Engineer: The target is a DP-EP family protein from Gammaproteobacteria.

Target sequence: MNATNLNQGPVIEVMITLDTNQEPKVTYLQEGEVCTGNVVVTCGEDITYRLVNSAGYAFMGAGFLTPYDNIIDSVQVSADGQELILVDEDNVQGTTKFQLIFTNTTNSLLLLSPDPQVINKDIKPPKY

Starting minibinder: MRVYLEELDLYVEYYRERRNGKEWLKAEVYDPDGDLIYEVYVPNESALIQVLRQQFKVPVYVD

The predicted pose of the binder on its target:
């Protein structure tokens, strides 16, 4: 039974905390290590962002600052709002810039990730 | 659906998609020259307007 996404690529954990000024800060982790949130993917691999330790926040969507590059084909958010998937279906290589969009479920205010994240997408190597 | 946002001077084309049992908006945002400058996925029109206002709000310059 195929119950999973066979094209799953990188998984980035997202943690939203309050800094010393009580302002939200977005931290990205990959395999437990802090990272920039930038990713390198192979064409056909989806990118998963997963909220961790971020009570009171949910994904709302994503915005793309260079949409003409056609790097990402669509965005999916899980029913509970705790995962966001960037869908990548073709052999279009390149670099795209995007923002994650969160909602604070307590006050319904939006939070856009403060720096645009960058995706570098490479062509799959040819198969033998 | 296509709308002109006068306060931002942007043209927005958006339509509904059904994802994971929910309806979502995919919006394509064009500048007055007709160039595609932003694309956004949000759950509803209220969220769309809030995002576009935050993304394209002109800063106040202090001389």
């Amino acid at each position: 039974m195929n119950a999973t996404n066979l094209n799953q690529g990188p998984v980035i954990e997202v943690m939203i905390t309050l800094d010393t000024n009580q302002e939200p800060k977005v931290t990205y982790l990959q395999e437990g290590e802090v990272c920039t949130g930038n990713v390198v993917v192979t064409c056909g691999e989806d990118i998963t962002y997963r909220l961790v330790n971020s009570a009171g926040y949910a994904f709302m969507g994503a915005g793309f600052l260079t949409p003409y590059d056609n790097i990402i084909d669509s965005v999916q958010v899980s029913a509970d709002g705790q995962e966001l998937i960037l869908v990548d279906e073709d052999n279009v290589q390149g670099t795209t810039k995007f923002q994650l969009i969160f909602t604070n479920t307590t006050n319904s205010l939006l939070l856009l990730s403060p720096d645009p994240q960058v995706i570098n997408k490479d062509i799959k190597p040819p198969k033998y | 659906m296509r709308v002109y946002l006068e306060e931002l001077d942007l043209y927005v084309e958006y339509y509904r998609e059904r994802r994971n049992g929910k309806e979502w908006l995919k919006a394509e945002v064009y500048d007055p020259d007709g160039d595609l400058i932003y694309e956004v996925y949000v759950p509803n029109e209220s969220a769309l307007i809030q995002v576009l206002r935050q993304q394209f709000k002109v800063p106040v310059y202090v001389d």

Analyst: Every structure and every verdict on binding here comes from prediction, not measurement.

Engineer: With the starting binder as the template, the first trial makes Leu36Met, Glu39Asp, Pro43Glu and Gln54Glu. Leu36 and Glu39 touch target Pro67, and Glu39 pairs backbones with target Phe64. Pro43 meets target Met60, and Gln54 target Leu112. What happens?

Analyst: Predicted affinity is far lower, and the binder cannot be placed reliably. New charges beside hydrophobic residues may hurt, but no replacement is isolated.

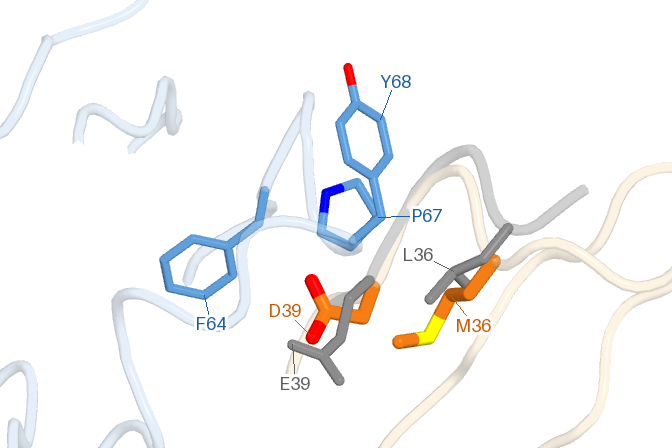
Glu39Asp and Leu36Met overlaid on the template's pose near target Phe64, Pro67 and Tyr68, with old side chains gray, new ones orange and target residues blue. Throughout, dashed lines are the polar contacts of just the one model drawn; the discussion ignores those that don't recur across predictions.

Engineer: What about Ile37Thr and Tyr38Leu, in the binder's fourth strand? Ile37 only grazes the target, while Tyr38 covers target Gly63, Phe64 and Leu65 and hydrogen-bonds to Gln99.

Analyst: This variant is much less likely to bind, by the model, and its placement is uncertain. Leucine lacks tyrosine's ring and hydroxyl, which plausibly matters.

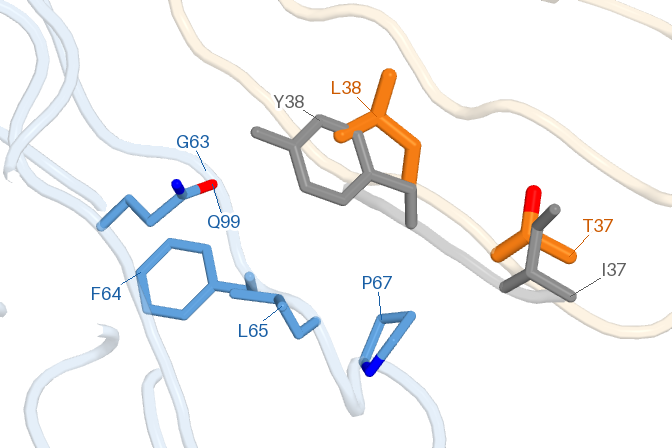
Tyr38Leu and Ile37Thr overlaid near target Gly63, Phe64, Leu65 and Gln99.

Engineer: Next come Leu36Phe, Tyr38His, Tyr41Asn and Pro43Val. Tyr41, also in that strand, pairs backbones with target Ala62 and rests against target Phe64, Ser74 and Val75.

Analyst: The design is predicted to bind far more weakly. No dependable complex emerges; shrinking both tyrosines may remove too much contact surface.

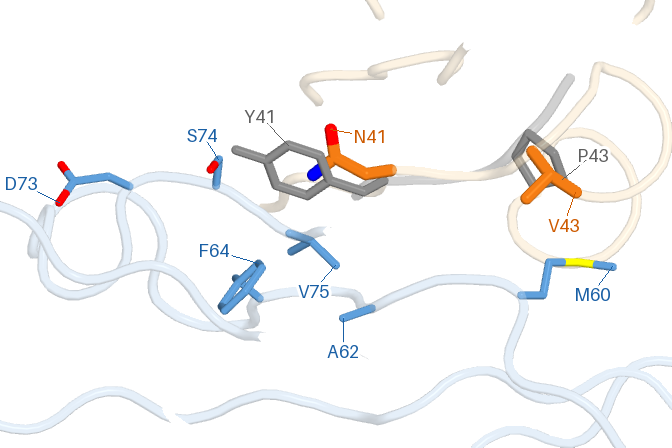
Tyr41Asn and Pro43Val overlaid near target Met60, Phe64 and Val75.

Engineer: And Arg19Tyr, Lys22Leu, Val40Trp and Tyr41Val? Arg19 skims target Ser74 and Gln76, Lys22 skims target Ser78 and Ala79, and Val40 sits against target Gly63.

Analyst: Predicted affinity is much lower, with no trustworthy placement. Tryptophan may crowd the paired strands, and valine probably cannot fill the space Tyr41 leaves.

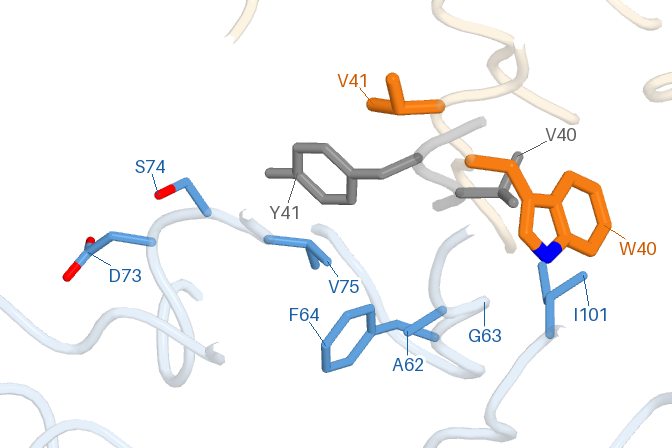
Tyr41Val and Val40Trp beside target Gly63, Phe64 and Val75.

Engineer: How about Lys22Ile, at the interface rim, with Tyr38Arg, replacing the ring over target Gly63 to Leu65?

Analyst: By the model, binding is far less likely. There is no reliable structure to inspect, but flexible, charged arginine seems a poor substitute for that ring.

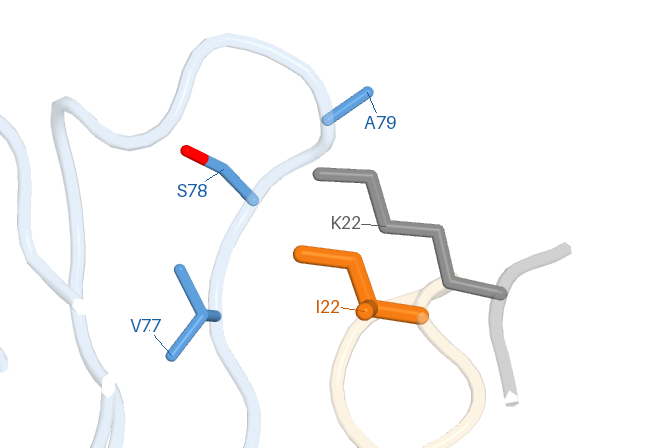
Lys22Ile overlaid near target Val77, Ser78 and Ala79.

Engineer: Take Asn20Lys, Leu36Glu, Glu39Lys and Gln54Lys. Loop residue Asn20 brushes target Gln76; the others touch target Pro67 or Leu112.

Analyst: Predicted affinity is about the same, so the template stays. Positions 36 and 39 keep their contacts, Lys54 adds target Leu110, and binder Trp24 loses target Met60. Position 39 may tolerate charge reversal because its strand pairing uses backbone atoms.

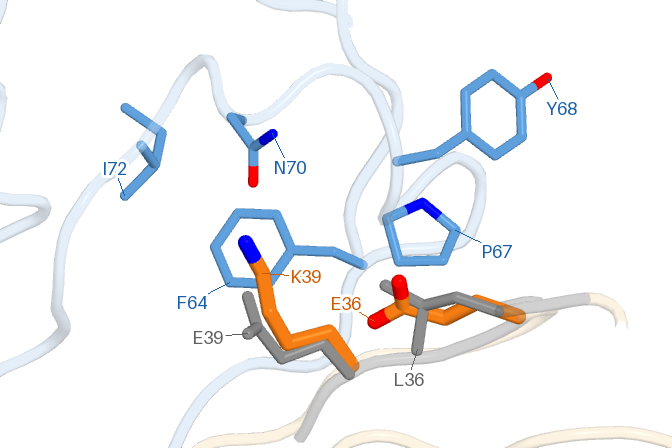
Glu39Lys and Leu36Glu beside target Phe64, Pro67 and Tyr68.

Engineer: What of Asn20Phe, Glu39Leu, Tyr41His and Val51Tyr? Val51, in the binder's helix, contacts target Ile101.

Analyst: The modelled interface deteriorates. Phe20 settles against target Gln76 and Tyr51 adds target Leu112, but His41 lacks the contact with target Ser74. Unchanged binder Tyr38 also loses target Gly63, Phe64 and its bond to Gln99, suggesting that peripheral gains cannot offset a disturbed central strand.

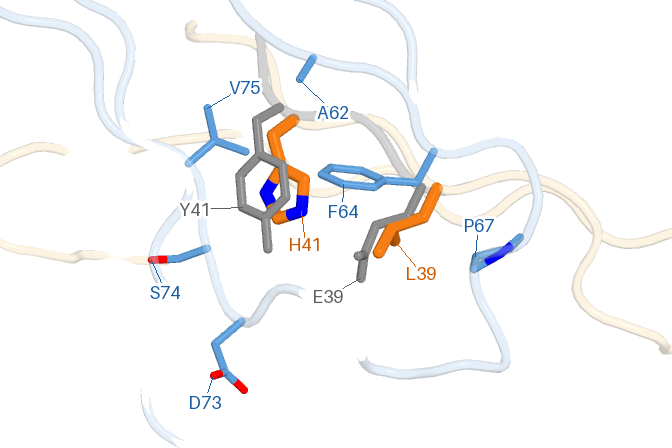
Tyr41His and Glu39Leu beside target Phe64, Pro67 and Val75.

Engineer: Then Arg19Lys, Ile37Val, Ala47His and Gln55Phe? All four original residues make only glancing contact, with helix residues Ala47 near target Met60 and Leu110, and Gln55 near target Leu65, Gln99 and Leu112.

Analyst: It is predicted to bind much more weakly, without a credible arrangement. Those faint contacts don't explain it, though bulky rings on the helix might not fit.

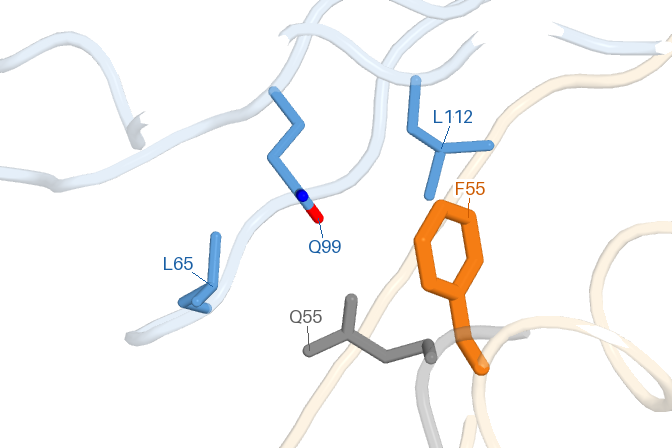
Gln55Phe overlaid near target Leu65, Gln99 and Leu112.

Engineer: How do Val42Leu and Gln54Met fare? Strand residue Val42 hardly reaches target Met60 and Ile101, while Gln54 touches target Leu112.

Analyst: Predicted affinity is higher, and this becomes the template. Leu42 now nestles against target Met60 and Ile101, and Met54 spans target Leu110 and Leu112. Binder Trp24 trades target Met60 for Val75, bonding to its backbone. Fuller coverage of a hydrophobic patch is the likely reason, though the two replacements cannot be separated.

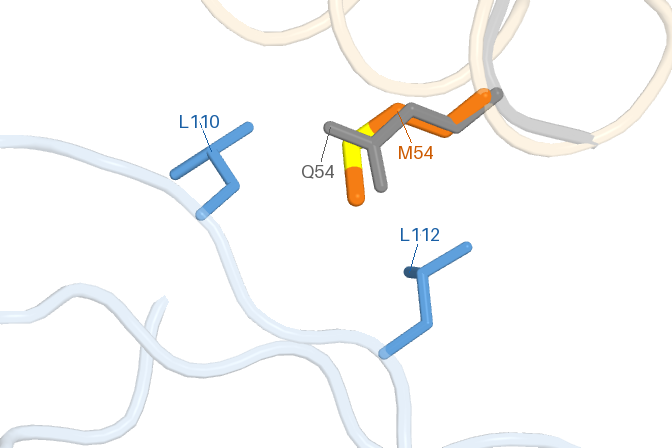
Gln54Met beside target Leu110 and Leu112.

Engineer: Now Tyr38His, Tyr41Phe, Leu42Asn and Gln50Met. In this template Tyr41 also hydrogen-bonds to the backbone of target Asp73, and Gln50 lies against target Leu110.

Analyst: The model makes binding much less likely and leaves the geometry unresolved. Phenylalanine lacks the hydroxyl for that bond, asparagine brings polarity to the hydrophobic patch, and histidine shrinks the ring at 38; any could contribute.

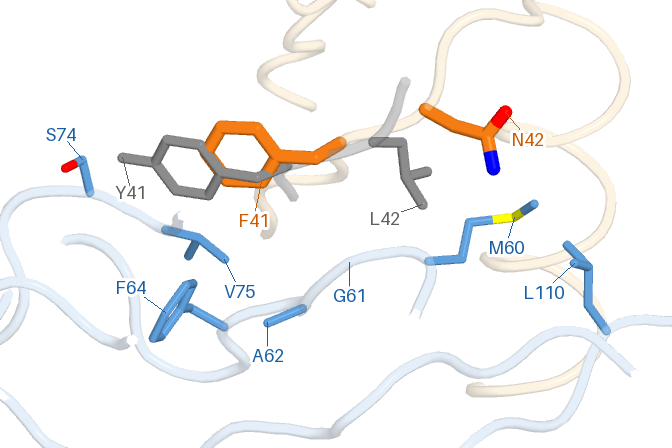
Tyr41Phe and Leu42Asn overlaid near target Met60, Phe64 and Val75.

Engineer: What about Glu39Arg and Ala47Val? Glu39 meets target Phe64 and Pro67, while Ala47 just brushes target Met60 and Leu110.

Analyst: Predicted affinity is essentially unchanged, and neither is kept. Arg39 adds hydrogen bonds to target Asn70 and the Pro67 backbone, and Val47 engages target Met60 and Leu110. Binder Trp24 lets go of target Val75, possibly cancelling the gains.

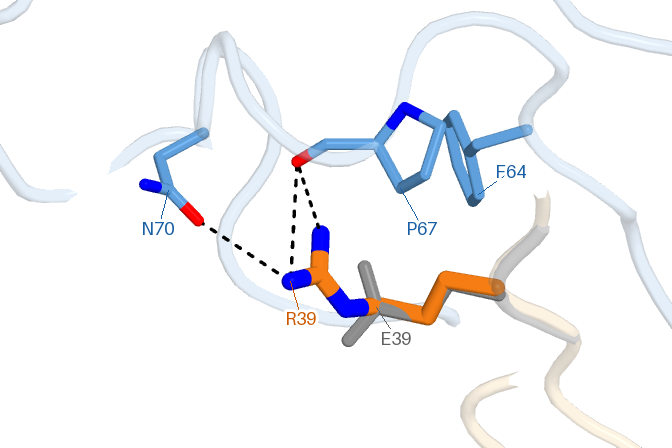
Glu39Arg beside target Phe64, Pro67 and Asn70.

Engineer: And Arg19Glu, Leu36Glu, Glu39Arg and Leu42Asp? Leu42 is the residue lying on target Met60 and Ile101.

Analyst: Predicted affinity is far lower, with no convincing complex. The replacements at 36 and 39 are tolerated in earlier trials, so suspicion falls on burying aspartate against hydrophobic residues, or on reversing the charge at 19.

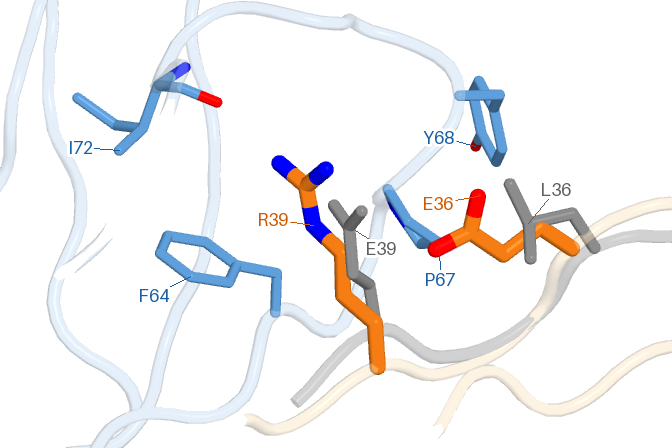
Glu39Arg and Leu36Glu overlaid near target Phe64, Pro67 and Tyr68.

Engineer: Consider Lys22Gly, Val40Tyr, Tyr41Leu and Ala47Tyr. Val40 and Tyr41 lie along target Ala62 to Phe64; the other two scarcely make contact.

Analyst: This one is predicted to bind far more weakly, and its position is unsettled. As with the earlier tryptophan and valine, added bulk at 40 and a missing ring at 41 are plausible causes.

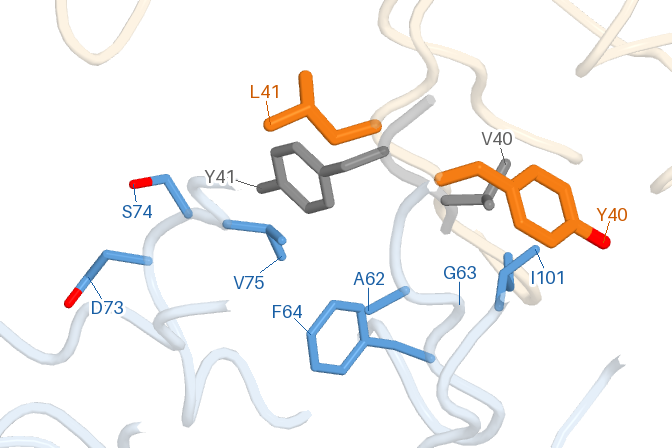
Tyr41Leu and Val40Tyr overlaid near target Ala62, Gly63 and Phe64.

Engineer: What follows from Leu36Met, Tyr41Asn, Leu42Ala and Pro43Arg? The original residues cover target Pro67, Phe64, Ile101 and Met60, among others.

Analyst: Binding is far less likely, by the model, with no clear docking arrangement. Smaller side chains at 41 and 42 probably strip away hydrophobic contact.

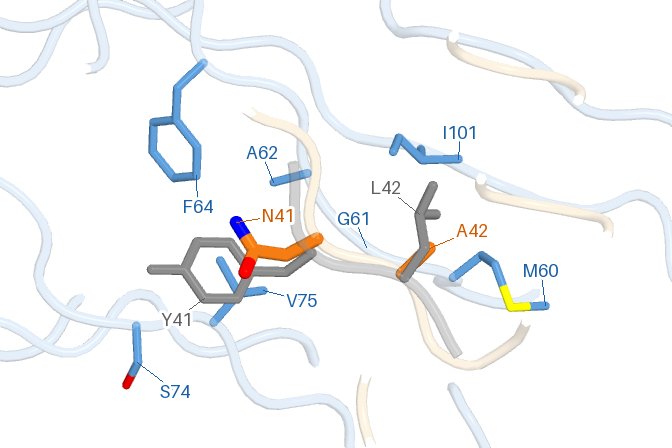
Tyr41Asn and Leu42Ala beside target Met60, Phe64 and Ile101.

Engineer: Then Lys22Arg and Val40Glu? Lys22 grazes target Ala79, and Val40 faces target Gly63.

Analyst: Predicted affinity is much lower, and no contacts can be trusted. Glutamate is the likelier cause, since a charge tucked against the target's strand would lose water without an obvious partner.

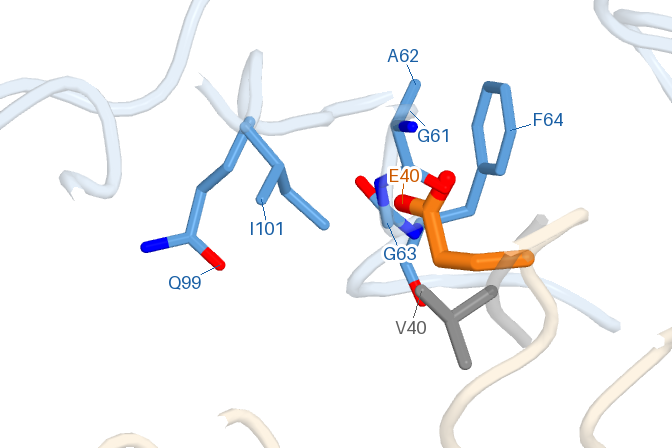
Val40Glu overlaid near target Gly63, Gln99 and Ile101.

Engineer: How about Leu36Ala and Ile37Phe? Leu36 rests on target Pro67, while Ile37 skims target Phe64, Leu65 and Pro67.

Analyst: The modelled interface deteriorates. Ala36 touches target Pro67 and Tyr68, and Phe37 remains marginal. Binder Gln55 gains target Leu112 while binder Trp24 loses target Val75. These shifts offer no clear explanation.

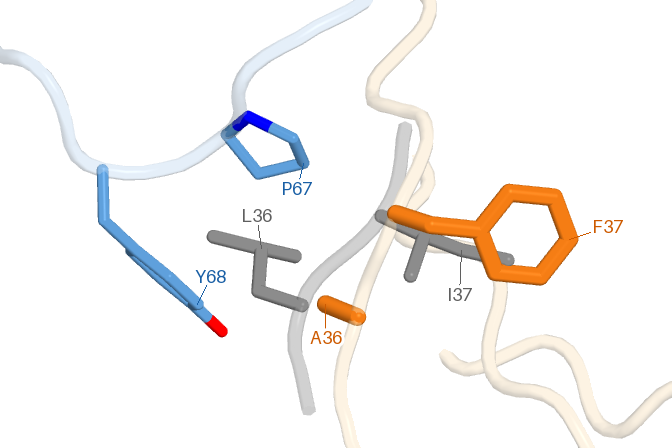
Leu36Ala and Ile37Phe beside target Pro67 and Tyr68.

Engineer: Next are Arg19Met, Tyr38Asn, Tyr41Phe and Leu42Ala. Both tyrosines contact target Phe64, and Leu42 contacts target Met60 and Ile101.

Analyst: The variant is predicted to bind much more weakly and lacks a reliable placement. Trimming three of the strand's contact residues together probably costs both polar and hydrophobic interactions.

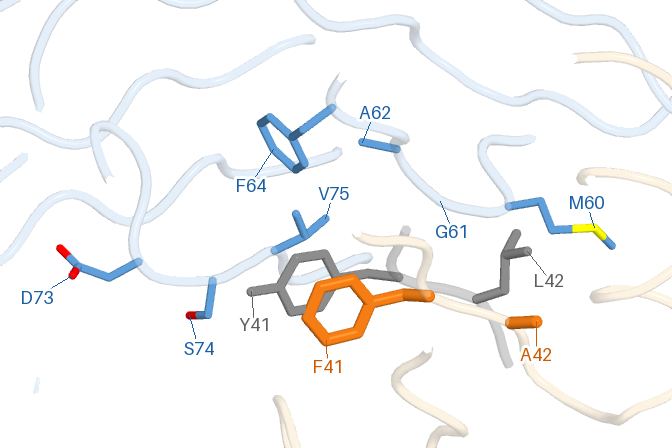
Tyr41Phe and Leu42Ala overlaid near target Met60, Phe64 and Asp73.

Engineer: What about Lys22Arg, Trp24Met, Glu39Arg and Gln50Arg? Lys22 is near target Ala79, Trp24 touches target Val75 and Val77, Glu39 target Phe64 and Pro67, and Gln50 target Leu110.

Analyst: The design is predicted to bind more tightly and becomes the template. Arg22 reaches target Ser78, and Met24 keeps only target Val77. Arg39 adds hydrogen bonds to target Asn70 and the Pro67 backbone, and Arg50 to the backbone of target Ser108. Binder Glu17 bonds to target Ser74, and binder Arg19 meets target Ser74 and Val87. Long hydrogen-bond donors seem to suit the rim, but Glu39Arg brings no net gain alongside Ala47Val, so credit stays with the combination.

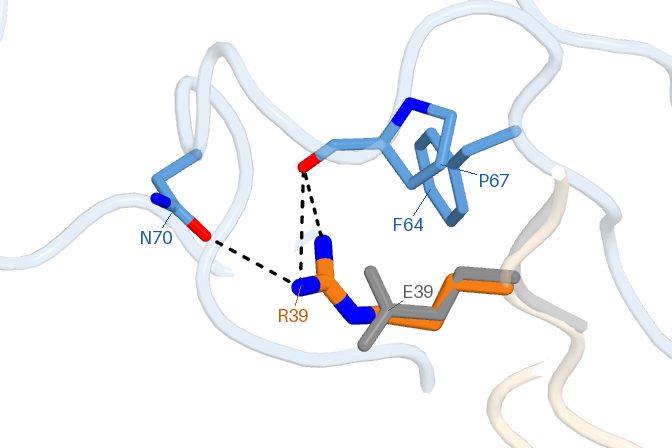
Glu39Arg beside target Phe64, Pro67 and Asn70.

Engineer: And Tyr38Val with Arg39Asn? Tyr38 covers target Gly63 to Leu65 and bonds to Gln99, while Arg39 bonds to target Phe64, Pro67 and Asn70.

Analyst: The modelled interface deteriorates sharply. Val38 retains only target Phe64. Asn39 keeps the strand pairing and still touches target Pro67, but loses arginine's extra hydrogen bonds. Backbone pairing apparently needs support from side chains with enough reach.

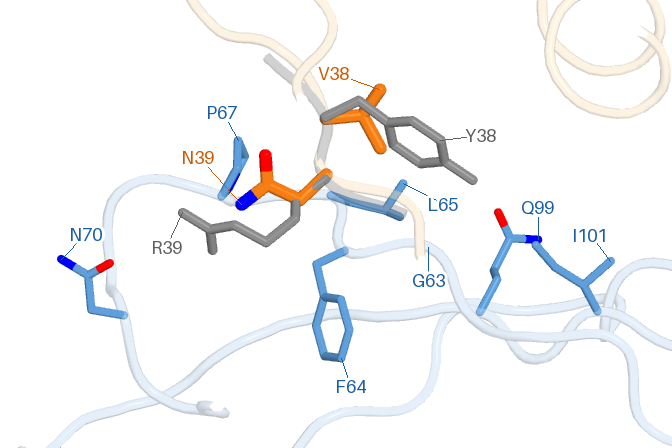
Tyr38Val and Arg39Asn beside target Phe64, Pro67, Asn70 and Gln99.

Engineer: Which design is best overall?

Analyst: The current template, carrying Lys22Arg, Trp24Met, Glu39Arg, Val42Leu, Gln50Arg and Gln54Met. Its predicted affinity is far higher than the starting binder's, and its interface is modelled with confidence.

Final sequence: MRVYLEELDLYVEYYRERRNGREMLKAEVYDPDGDLIYRVYLPNESALIRVLRMQFKVPVYVD

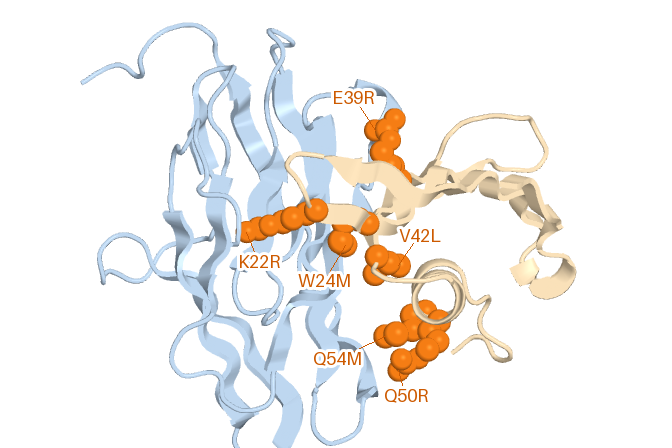
The final complex, with the target pale blue, the binder pale orange and side chains that differ from the start as orange spheres.

Engineer: So what does this target want from a binder?

Analyst: The predictions favor a strand whose positions 39 and 41 pair backbones with target Phe64 and Ala62. Binder Tyr38 and Tyr41 supply broad rings and hydrogen bonds to target Gln99 and Asp73; every variant replacing either fares worse. Compact Val40 suits target Gly63, while binder Leu42, Pro43, Val51 and Met54 cover the hydrophobic patch of target Met60, Ile101, Leu110 and Leu112. At the rim, arginines at binder positions 22, 39 and 50 are favored together with Met24, and positions 36, 39 and 54 can tolerate charge.

The predictions argue against losing either tyrosine, putting bulk or charge at 40, or placing a tiny or polar residue at 42. Because replacements always come in groups, each of these single-position preferences remains an inference.